# An antibody Fv against a phage tail protein

The target, a phage tail protein: MAFKAKLVVAGKERNILSVDYGMLQETDASGRPSSISRGGKIHITVESTGDTDLFEWMTNSFERKDGSIVFLKRDSEATLKELKFKEAYIVKYQEDFDATGNQPLKETFTLSAKEIELGTGKHVNEWV

The starting Fv, numbered sequentially along each chain: VH: EVQLVESGGGLVQPGGSLRLSCAASGFGLFFSVIHWVRQAPGKGLEWVASIFVVIDDTSYADSVKGRFTISADTSKNTAYLQMNSLRAEDTAVYYCARDLGPVSGEISTVMAYWGQGTLVTVSS VL: DIQMTQSPSSLSASVGDRVTITCRASQSIDDELAWYQQKPGKAPKLLIYSASTLQSGVPSRFSGSRSGTDFTLTISSLQPEDFATYYCQQDYSDTLTFGQGTKVEIK

Backbone model:
């Protein structure tokens, strides 16, 4: 059994090639964990769609977007669940090309979202 | 760098309950598929349960359905196996395992990373 | 459930021997089969996935192949560290299943 994921943002779908989740605990000046726990970041690699939309999102430091990560089974292509994110901005961006292989252009970036919601009734985290 | 560490095994009477933990490090659990696999003494491997954590998509072997529950707490980066109504035949070393990661844009259910196991003994 | 039948259940071999282990699925599973190695007192280790793809860090003496519902693990030249129990496992279905195992012992 295999699962697929797609990024849906700004009216476009992109195939997710990899996705990972990280948590960051900030420390105060003494090196101890702060009383404010910051949400994690989603690290995503997608197949490029040939536009500059993600790059432009990254370079506009004040631009926040809503979107989703759609999970589906490989065979049915039916949506299993949708992980919605709100008020997200890209905090890291990299574009990769592998001239030695048949791989498509890839865009790797890190999202920081204020809220993430799973489906219609599950709230996962509130992020900074 | 990927590590899984099981805990919570021990001796329990038939009909009892036990909760196993699988603490993950070096990766985030949220987008992972986590499995529990058991091995009775001197026997082969038997799959028990799986969860795709982000969507809470669970599956169970028929032998444990209705008695065992797989779950995860992403804030602690830990998966769990709640085992109820335990029987002598549930005696085994219990391993947790993680998927291979994305391959060609798909998240496989292949068990690429394994913990060391924790022993559960169900005996009167 | 999809049954996975391994053969043989055990074998004895010498260092340098070519070893072949067979696993048969009770139905078509495409290439969705993995091979694991397990040493006594240790967790299983993934060797091969998708029937024939070698996991990173696994020596090239290991190979896998498929013919219909028959899957084969081959060790081209057995080494001392290869004495272990080997399991096949299908991941085609939501309900995963392992073969019974094949113990490879020193002759």
């Amino acid at each position: 059994m295999a699962f697929k994921a797609k990024l849906v943002v700004a009216g476009k779908e992109r195939n997710i090639l990899s996705v990972d989740y990280g948590m960051l605990q900030e420390t105060d000046a003494s090196g101890r964990p702060s009383s404010i726990s910051r949400g994690g970041k989603i690290h995503i690699t997608v197949e490029s769609t040939g536009d500059t939309d993600l790059f432009e999102w990254m370079t506009n430091s004040f631009e926040r977007k809503d979107g989703s990560i759609v999970f589906l089974k490989r065979d049915s292509e039916a949506t299993l669940k949708e992980l919605k994110f709100k008020e997200a901005y890209i905090v890291k961006y990299q574009e990769d090309f592998d001239a030695t292989g048949n791989q498509p252009l890839k865009e790797t970036f890190t999202l920081s979202a204020k809220e993430i919601e799973l489906g219609t009734g599950k709230h996962v985290n509130e992020w900074v | 760098e990927v590590q899984l560490v099981e805990s919570g095994g021990g001796l329990v009477q038939p009909g009892g309950s036990l909760r196993l933990s699988c603490a993950a490090s070096g990766f985030g659990l949220f987008f992972s598929v986590i499995h529990w696999v058991r091995q009775a003494p001197g026997k082969g491997l038997e799959w028990v349960a799986s969860i795709f954590v982000v969507i809470d998509d669970t599956s169970y072997a028929d032998s444990v359905k209705g008695r065992f529950t797989i779950s995860a707490d992403t804030s602690k980066n830990t998966a769990y196996l709640q085992m109820n109504s335990l029987r002598a035949e549930d005696t085994a070393v219990y391993y947790c395992a993680r998927d291979l990661g994305p391959v060609s844009g798909e998240i496989s259910t292949v068990m690429a990373y394994w913990g060391q196991g924790t022993l559960v003994t169900v005996s009167s | 459930d999809i049954q996975m039948t391994q053969s043989p259940s055990s074998l004895s071999a010498s260092v340098g021997d070519r070893v072949t282990i067979t696993c048969r699925a009770s139905q078509s599973i495409d290439d969705e089969l993995a091979w694991y190695q397990q040493k006594p007192g240790k967790a299983p280790k993934l060797l091969i996935y998708s029937a024939s793809t070698l996991q990173s860090g696994v020596p090239s003496r290991f190979s896998g192949s498929r013919s219909g519902t028959d899957f084969t693990l081959t060790i081209s030249s057995l080494q001392p560290e290869d004495f272990a129990t080997y399991y096949c496992q299908q991941d085609y279905s939501d309900t995963l299943t392992f073969g019974q195992g094949t113990k490879v012992e020193i002759k």

Every structure and outcome here is a model's prediction, plausible but untested by experiment.

## The heavy loops around target Phe3

Let's begin with heavy Phe52 to Leu and heavy Asp57 to Asn, which gave an equally good predicted binder. In CDR-H2, Phe52 had rested against target Phe3 and Phe71, whereas leucine reached only Phe3. Position 57 grazed Phe3 either way. Heavy Ile55 picked up target Leu118, perhaps offsetting the loss, and the starting design remained the baseline.

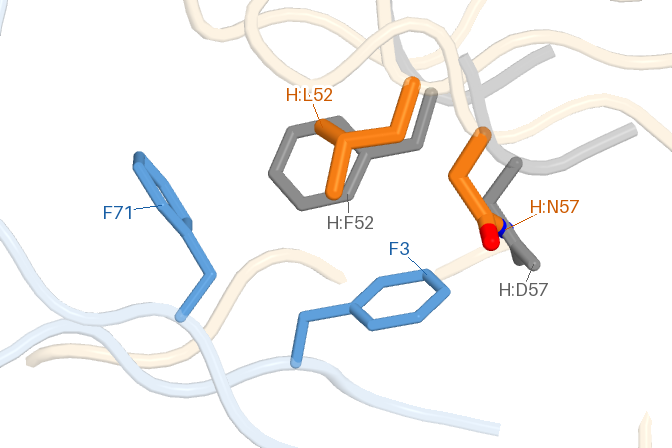
Heavy Phe52 to Leu and Asp57 to Asn beside target Phe3 and Phe71, with old side chains gray, new ones orange and target residues blue. Here and below, any dashes link polar atoms that lie close in one sampled model; the text goes by what most predictions agree on, which may be fewer bonds.

Heavy Ile107 to Phe, with light Glu32 to Asp, made a better predicted binder. The CDR-H3 phenylalanine kept isoleucine's backbone hydrogen bond and packing with target Phe3, and extended to Lys4, Ala5 and Val19. Light Asp32 held the salt bridge to target Arg74 but lost a hydrogen bond to Met1. The ring's wider coverage was the likelier benefit, and both edits entered the baseline.

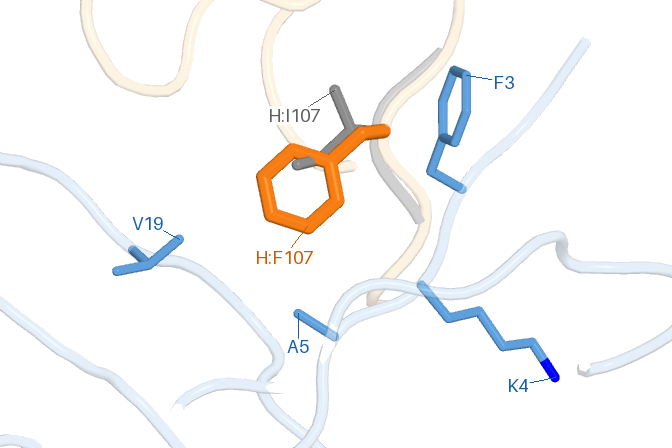
Heavy Ile107 to Phe, with target Phe3, Lys4, Ala5 and Val19.

The next candidate, heavy Ile55 to Val with heavy Pro102 to Asp, was a poorer predicted binder. One carbon shorter, valine lost target Phe3 and Leu80, though it kept Phe71 and gained a backbone hydrogen bond to Lys81. Aspartate sat against target Ser18 as proline had, adding charge without a salt bridge. Either edit could have been responsible.

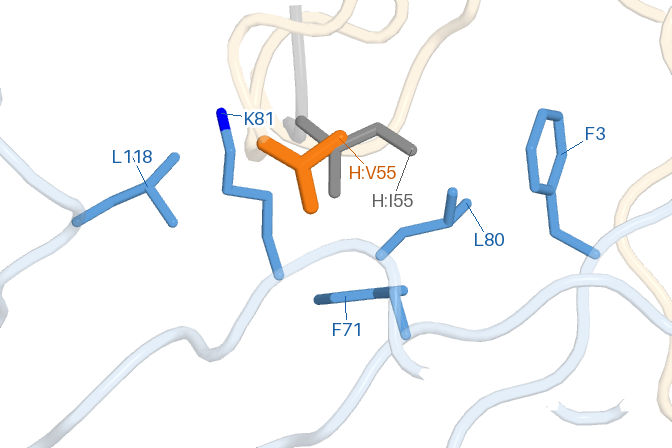
Heavy Ile55 to Val among target Phe3, Phe71, Leu80 and Lys81.

Pairing heavy Phe52 to Leu with heavy Gly105 to Asn produced neither a better nor a poorer predicted binder. Leucine again gave up target Phe71, and asparagine, like glycine, only skimmed the surface near target Leu17. With little new to hold on to, the candidate was set aside.

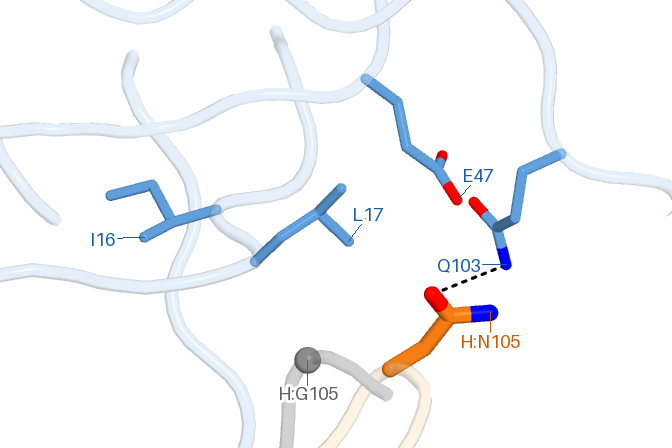
Heavy Gly105 to Asn near target Ile16, Leu17 and Glu47.

## Heavy CDR-H1 and the light-chain acids

Now take heavy Phe31 to Tyr with light Asp32 to Asn: a far poorer predicted binder. The model could not place it reliably, so we have only the old contacts to go on. Phe31 had nestled among target Val19, Asp20, Tyr21, Ile42, Phe71 and Leu83, a mostly hydrophobic site where a hydroxyl could be costly to bury. Asparagine also removed the charge that had paired with target Arg74.

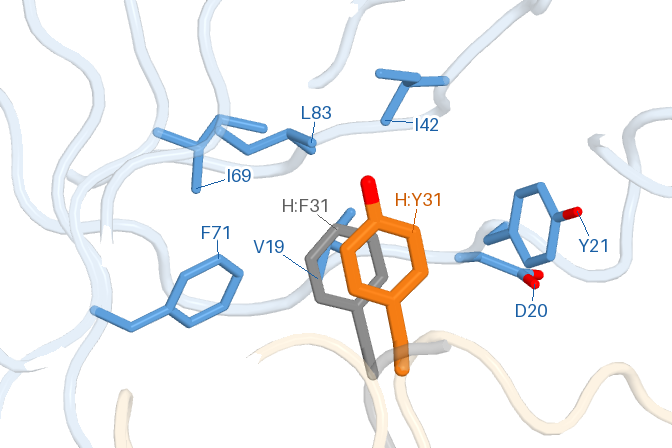
Heavy Phe31 to Tyr, with target Val19, Tyr21, Ile42, Phe71 and Leu83.

Heavy Phe31 to Tyr, this time with light Asp94 to Gly, was also a far poorer predicted binder, again without a trustworthy placement. Glycine removed a CDR-L3 side chain that had leaned on target Met1. Suspicion fell on the shared tyrosine, although it was never tried alone.

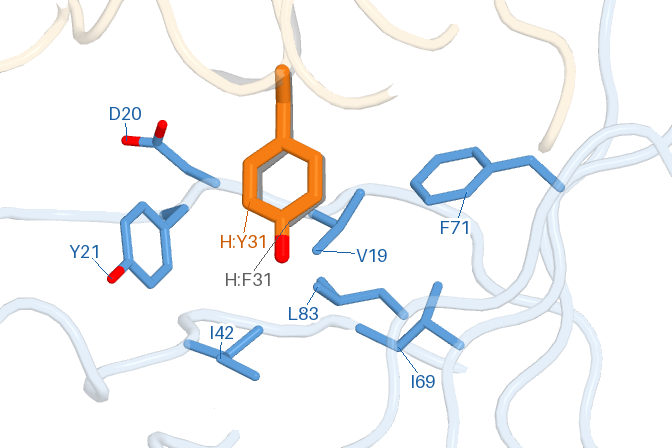
Heavy Phe31 to Tyr beside target Asp20, Tyr21, Ile42, Ile69 and Phe71.

## The hydrophobic face and its rim

Heavy Phe52 to Glu plus heavy Asp57 to Asn yielded a poorer predicted binder. Glutamate merely brushed target Met1 and Phe3, while Asn57 made no lasting contact. Recall that the same asparagine was tolerated alongside Leu52. That pointed to the glutamate, a charge ill suited to an aromatic surface.

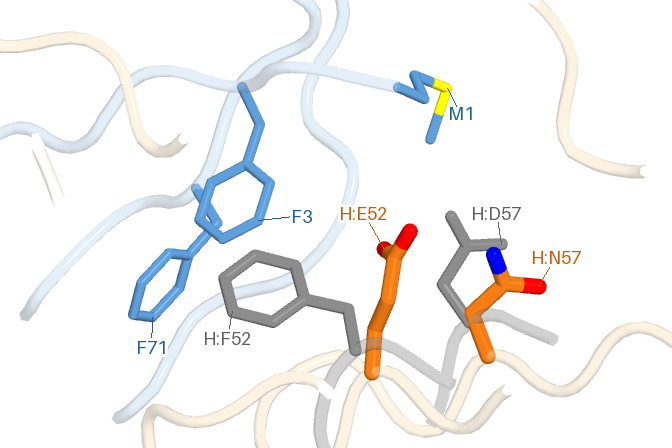
Heavy Phe52 to Glu and Asp57 to Asn, with target Met1, Phe3 and Phe71.

With heavy Asp57 to Tyr and heavy Thr109 to Ser, we got a better predicted binder. Where aspartate had hardly reached the target, tyrosine lay against Met1, Phe3 and Leu80. Serine kept threonine's hydrogen bond to the backbone of target Met1 but lost its packing there. The new hydrophobic contact probably mattered more, and the pair joined the baseline.

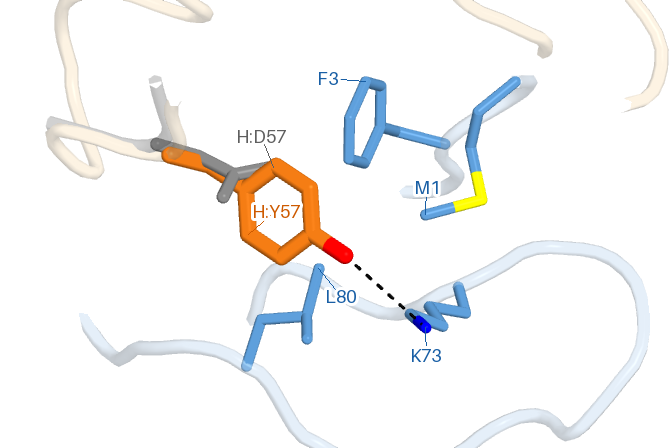
Heavy Asp57 to Tyr against target Met1, Phe3, Lys73 and Leu80.

A better predicted binder also came from heavy Val33 to Ile with heavy Pro102 to Met. Valine had lost touch with target Phe3 when Phe107 came in, and the longer isoleucine restored that contact. Proline had met only target Ser18, while flexible methionine stretched along Ile16, Leu17 and Ser18. Both plausibly buried more nonpolar surface, and both were carried forward.

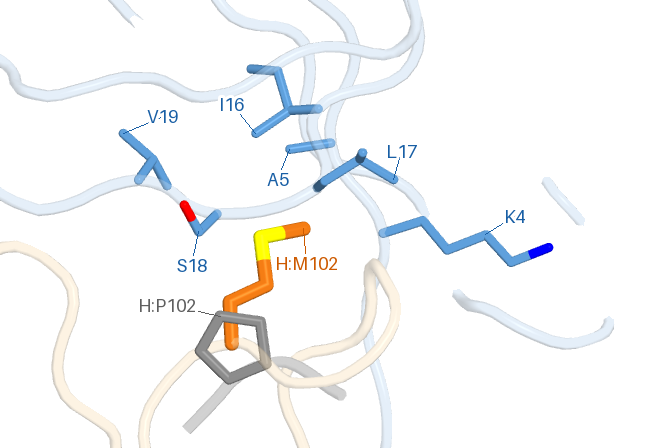
Heavy Pro102 to Met along target Ile16, Leu17 and Ser18.

Then came heavy Gly28 to Ser and heavy Ser32 to Lys, and the result was a better predicted binder. Neither CDR-H1 position had held a persistent contact. Now Ser28 rested on target Tyr21, and Lys32 formed a salt bridge with target Asp20, adding a complementary charge beside the Phe31 site. Their separate contributions were unknown, and this candidate became the baseline.

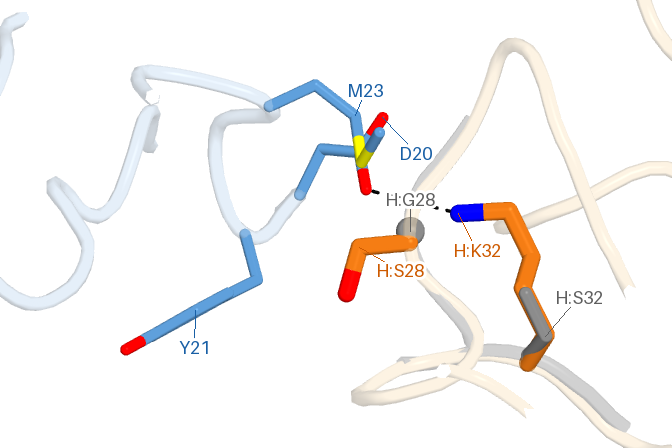
Heavy Gly28 to Ser and Ser32 to Lys, with target Asp20, Tyr21 and Met23.

## Along target Leu17 to Met23

What about heavy Phe52 to Tyr with heavy Gly105 to Phe? That was a poorer predicted binder. Tyrosine kept target Phe3 and Phe71, though it brought a hydroxyl to a nonpolar site. Phe105 touched target Asn15, Leu17 and Glu47, but the backbone hydrogen bond that glycine had by now formed with Leu17 disappeared. Heavy Ile33, Val54 and Tyr57 each lost a contact too, so added bulk may have shifted the fit.

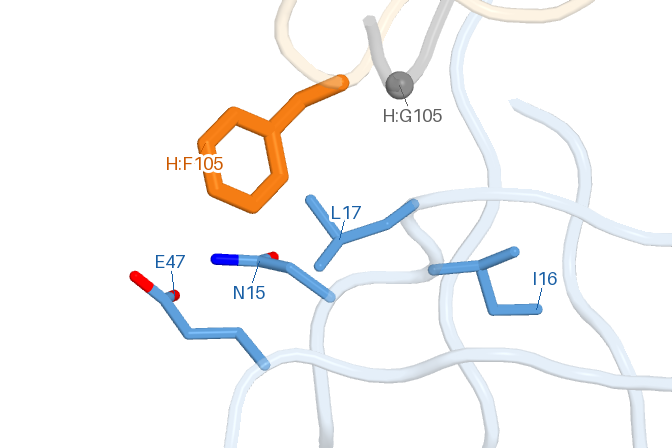
Heavy Gly105 to Phe, with target Asn15, Ile16, Leu17 and Glu47.

Combining heavy Phe31 to Tyr with heavy Phe107 to Asn made a poorer predicted binder. This time the tyrosine could be placed, and it had lost target Tyr21, Ile42 and Leu83, consistent with a badly accommodated hydroxyl. Asn107 preserved the backbone bond and packing with target Phe3 but let go of Val19 and Phe71. Hydrophobic contact had thinned at both positions.

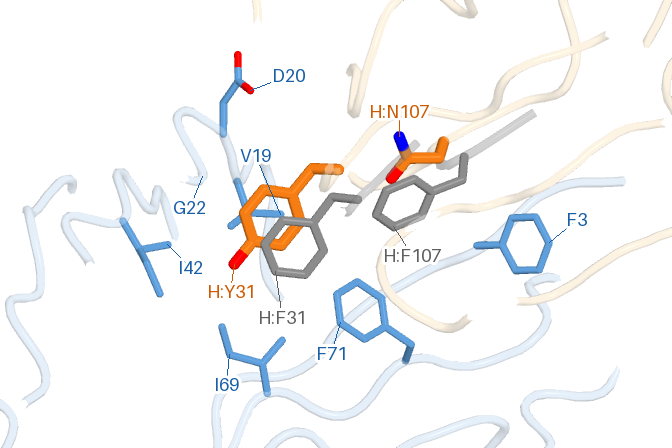
Heavy Phe31 to Tyr and Phe107 to Asn, with target Phe3, Val19, Ile42 and Phe71.

The candidate carrying heavy Ser28 to Val and heavy Phe52 to Asn was likewise a poorer predicted binder. Valine met target Tyr21 just as serine had. Asparagine kept only target Phe3, and heavy Ser109 lost its hydrogen bonds to Met1. Since leucine had dropped Phe71 without evident penalty, polarity at 52 seemed a likelier cause than that missing contact.

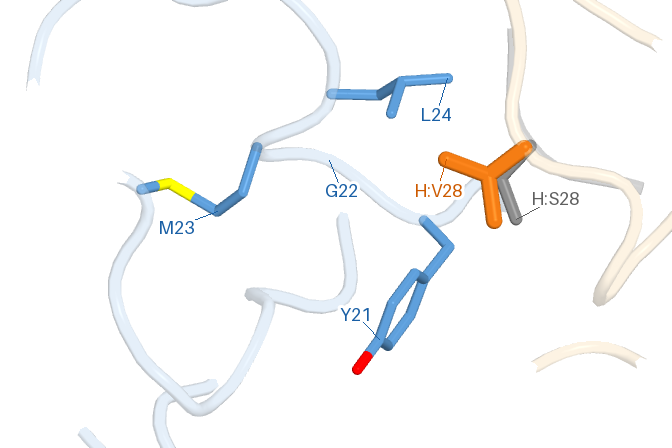
Heavy Ser28 to Val near target Tyr21, Gly22 and Met23.

## The edges of the interface

Heavy Phe52 to Leu with light Tyr92 to Asp left us with a comparable predicted binder. Leucine once more held only target Phe3. Light Asp92 turned a glancing contact into a salt bridge with target Arg74, but that arginine already had heavy Glu106 and light Asp32 as partners, so another may have added little. The baseline stood.

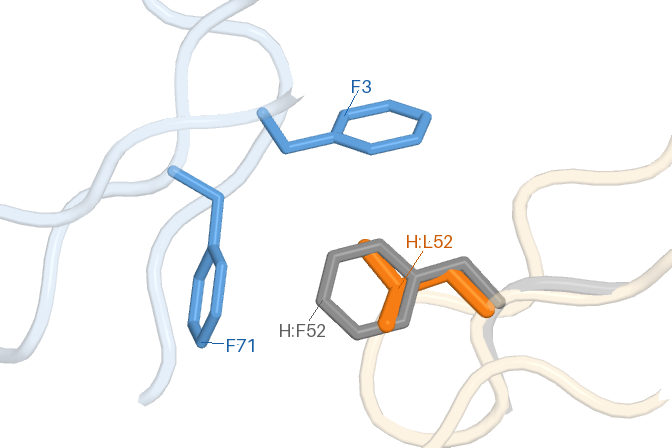
Heavy Phe52 to Leu, with target Phe3 and Phe71.

For heavy Ser28 to Phe with heavy Ile51 to Leu, the outcome was a predicted binder on a par with the baseline. The ring spread beyond target Tyr21 to Gly22 and Met23, while position 51 lost a faint touch on Met1. The contacts did not explain why the extra packing brought no gain, and neither edit was kept.

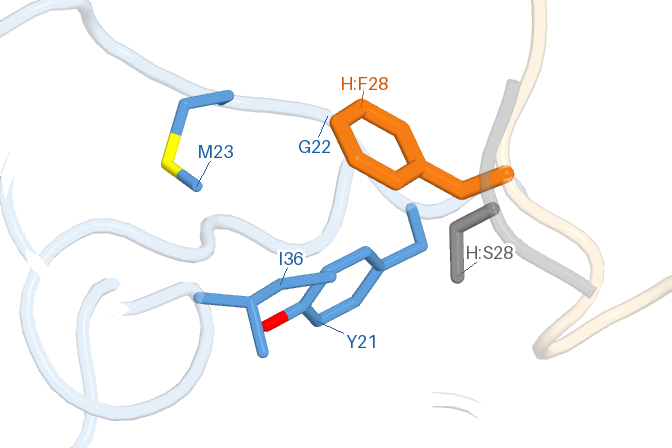
Heavy Ser28 to Phe over target Tyr21, Gly22 and Met23.

Heavy Gly26 to Leu and heavy Tyr57 to Met gave much the same predicted binder, and the baseline did not move. Position 26 stayed clear of the target. Methionine covered target Met1, Phe3 and Leu80 but lost tyrosine's packing and hydrogen bond with Lys73, suggesting that hydrophobic coverage was what counted at 57.

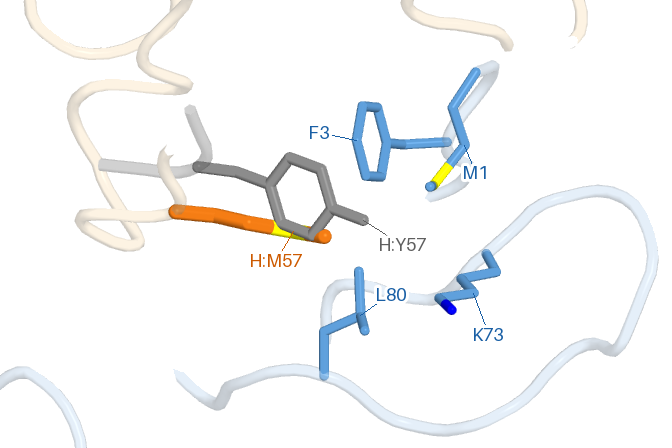
Heavy Tyr57 to Met, with target Met1, Phe3, Lys73 and Leu80.

## What the target asks of a binder

The best design carried heavy Ser28, Lys32, Ile33, Tyr57, Met102, Phe107 and Ser109, plus light Asp32. It was a far better predicted binder than the start, with a confidently modelled interface.

Its sequence: VH: EVQLVESGGGLVQPGGSLRLSCAASGFSLFFKIIHWVRQAPGKGLEWVASIFVVIDYTSYADSVKGRFTISADTSKNTAYLQMNSLRAEDTAVYYCARDLGMVSGEFSSVMAYWGQGTLVTVSS VL: DIQMTQSPSSLSASVGDRVTITCRASQSIDDDLAWYQQKPGKAPKLLIYSASTLQSGVPSRFSGSRSGTDFTLTISSLQPEDFATYYCQQDYSDTLTFGQGTKVEIK

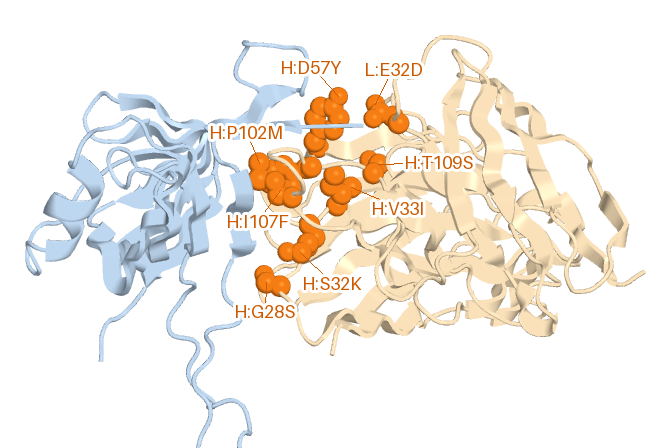
The final complex, with the target pale blue, the binder pale orange and side chains that differ from the start as orange spheres.

So what should we take away? The predictions favored broad hydrophobic coverage of target Phe3, Val19, Tyr21, Phe71 and Leu83. On the heavy chain, that meant phenylalanine at 30, 31 and 107, isoleucine at 33 and 55, phenylalanine or leucine at 52, and tyrosine or methionine at 57. Methionine at 102 extended the coverage toward target Ile16.

Around that core they favored complementary charges: heavy Lys32 for target Asp20, heavy Glu106 and light Asp32 for Arg74, and light Asp94 for Lys73. Heavy Gly105, Phe107 and Ser109 supplied backbone hydrogen bonds to target Leu17, Phe3 and Met1, respectively.

Since edits came in pairs, the warnings are inferences. The predictions argued most strongly against tyrosine at heavy 31, then against polar or charged side chains at heavy 52 and 107, and more tentatively against shortening heavy 55 or putting a ring at heavy 105.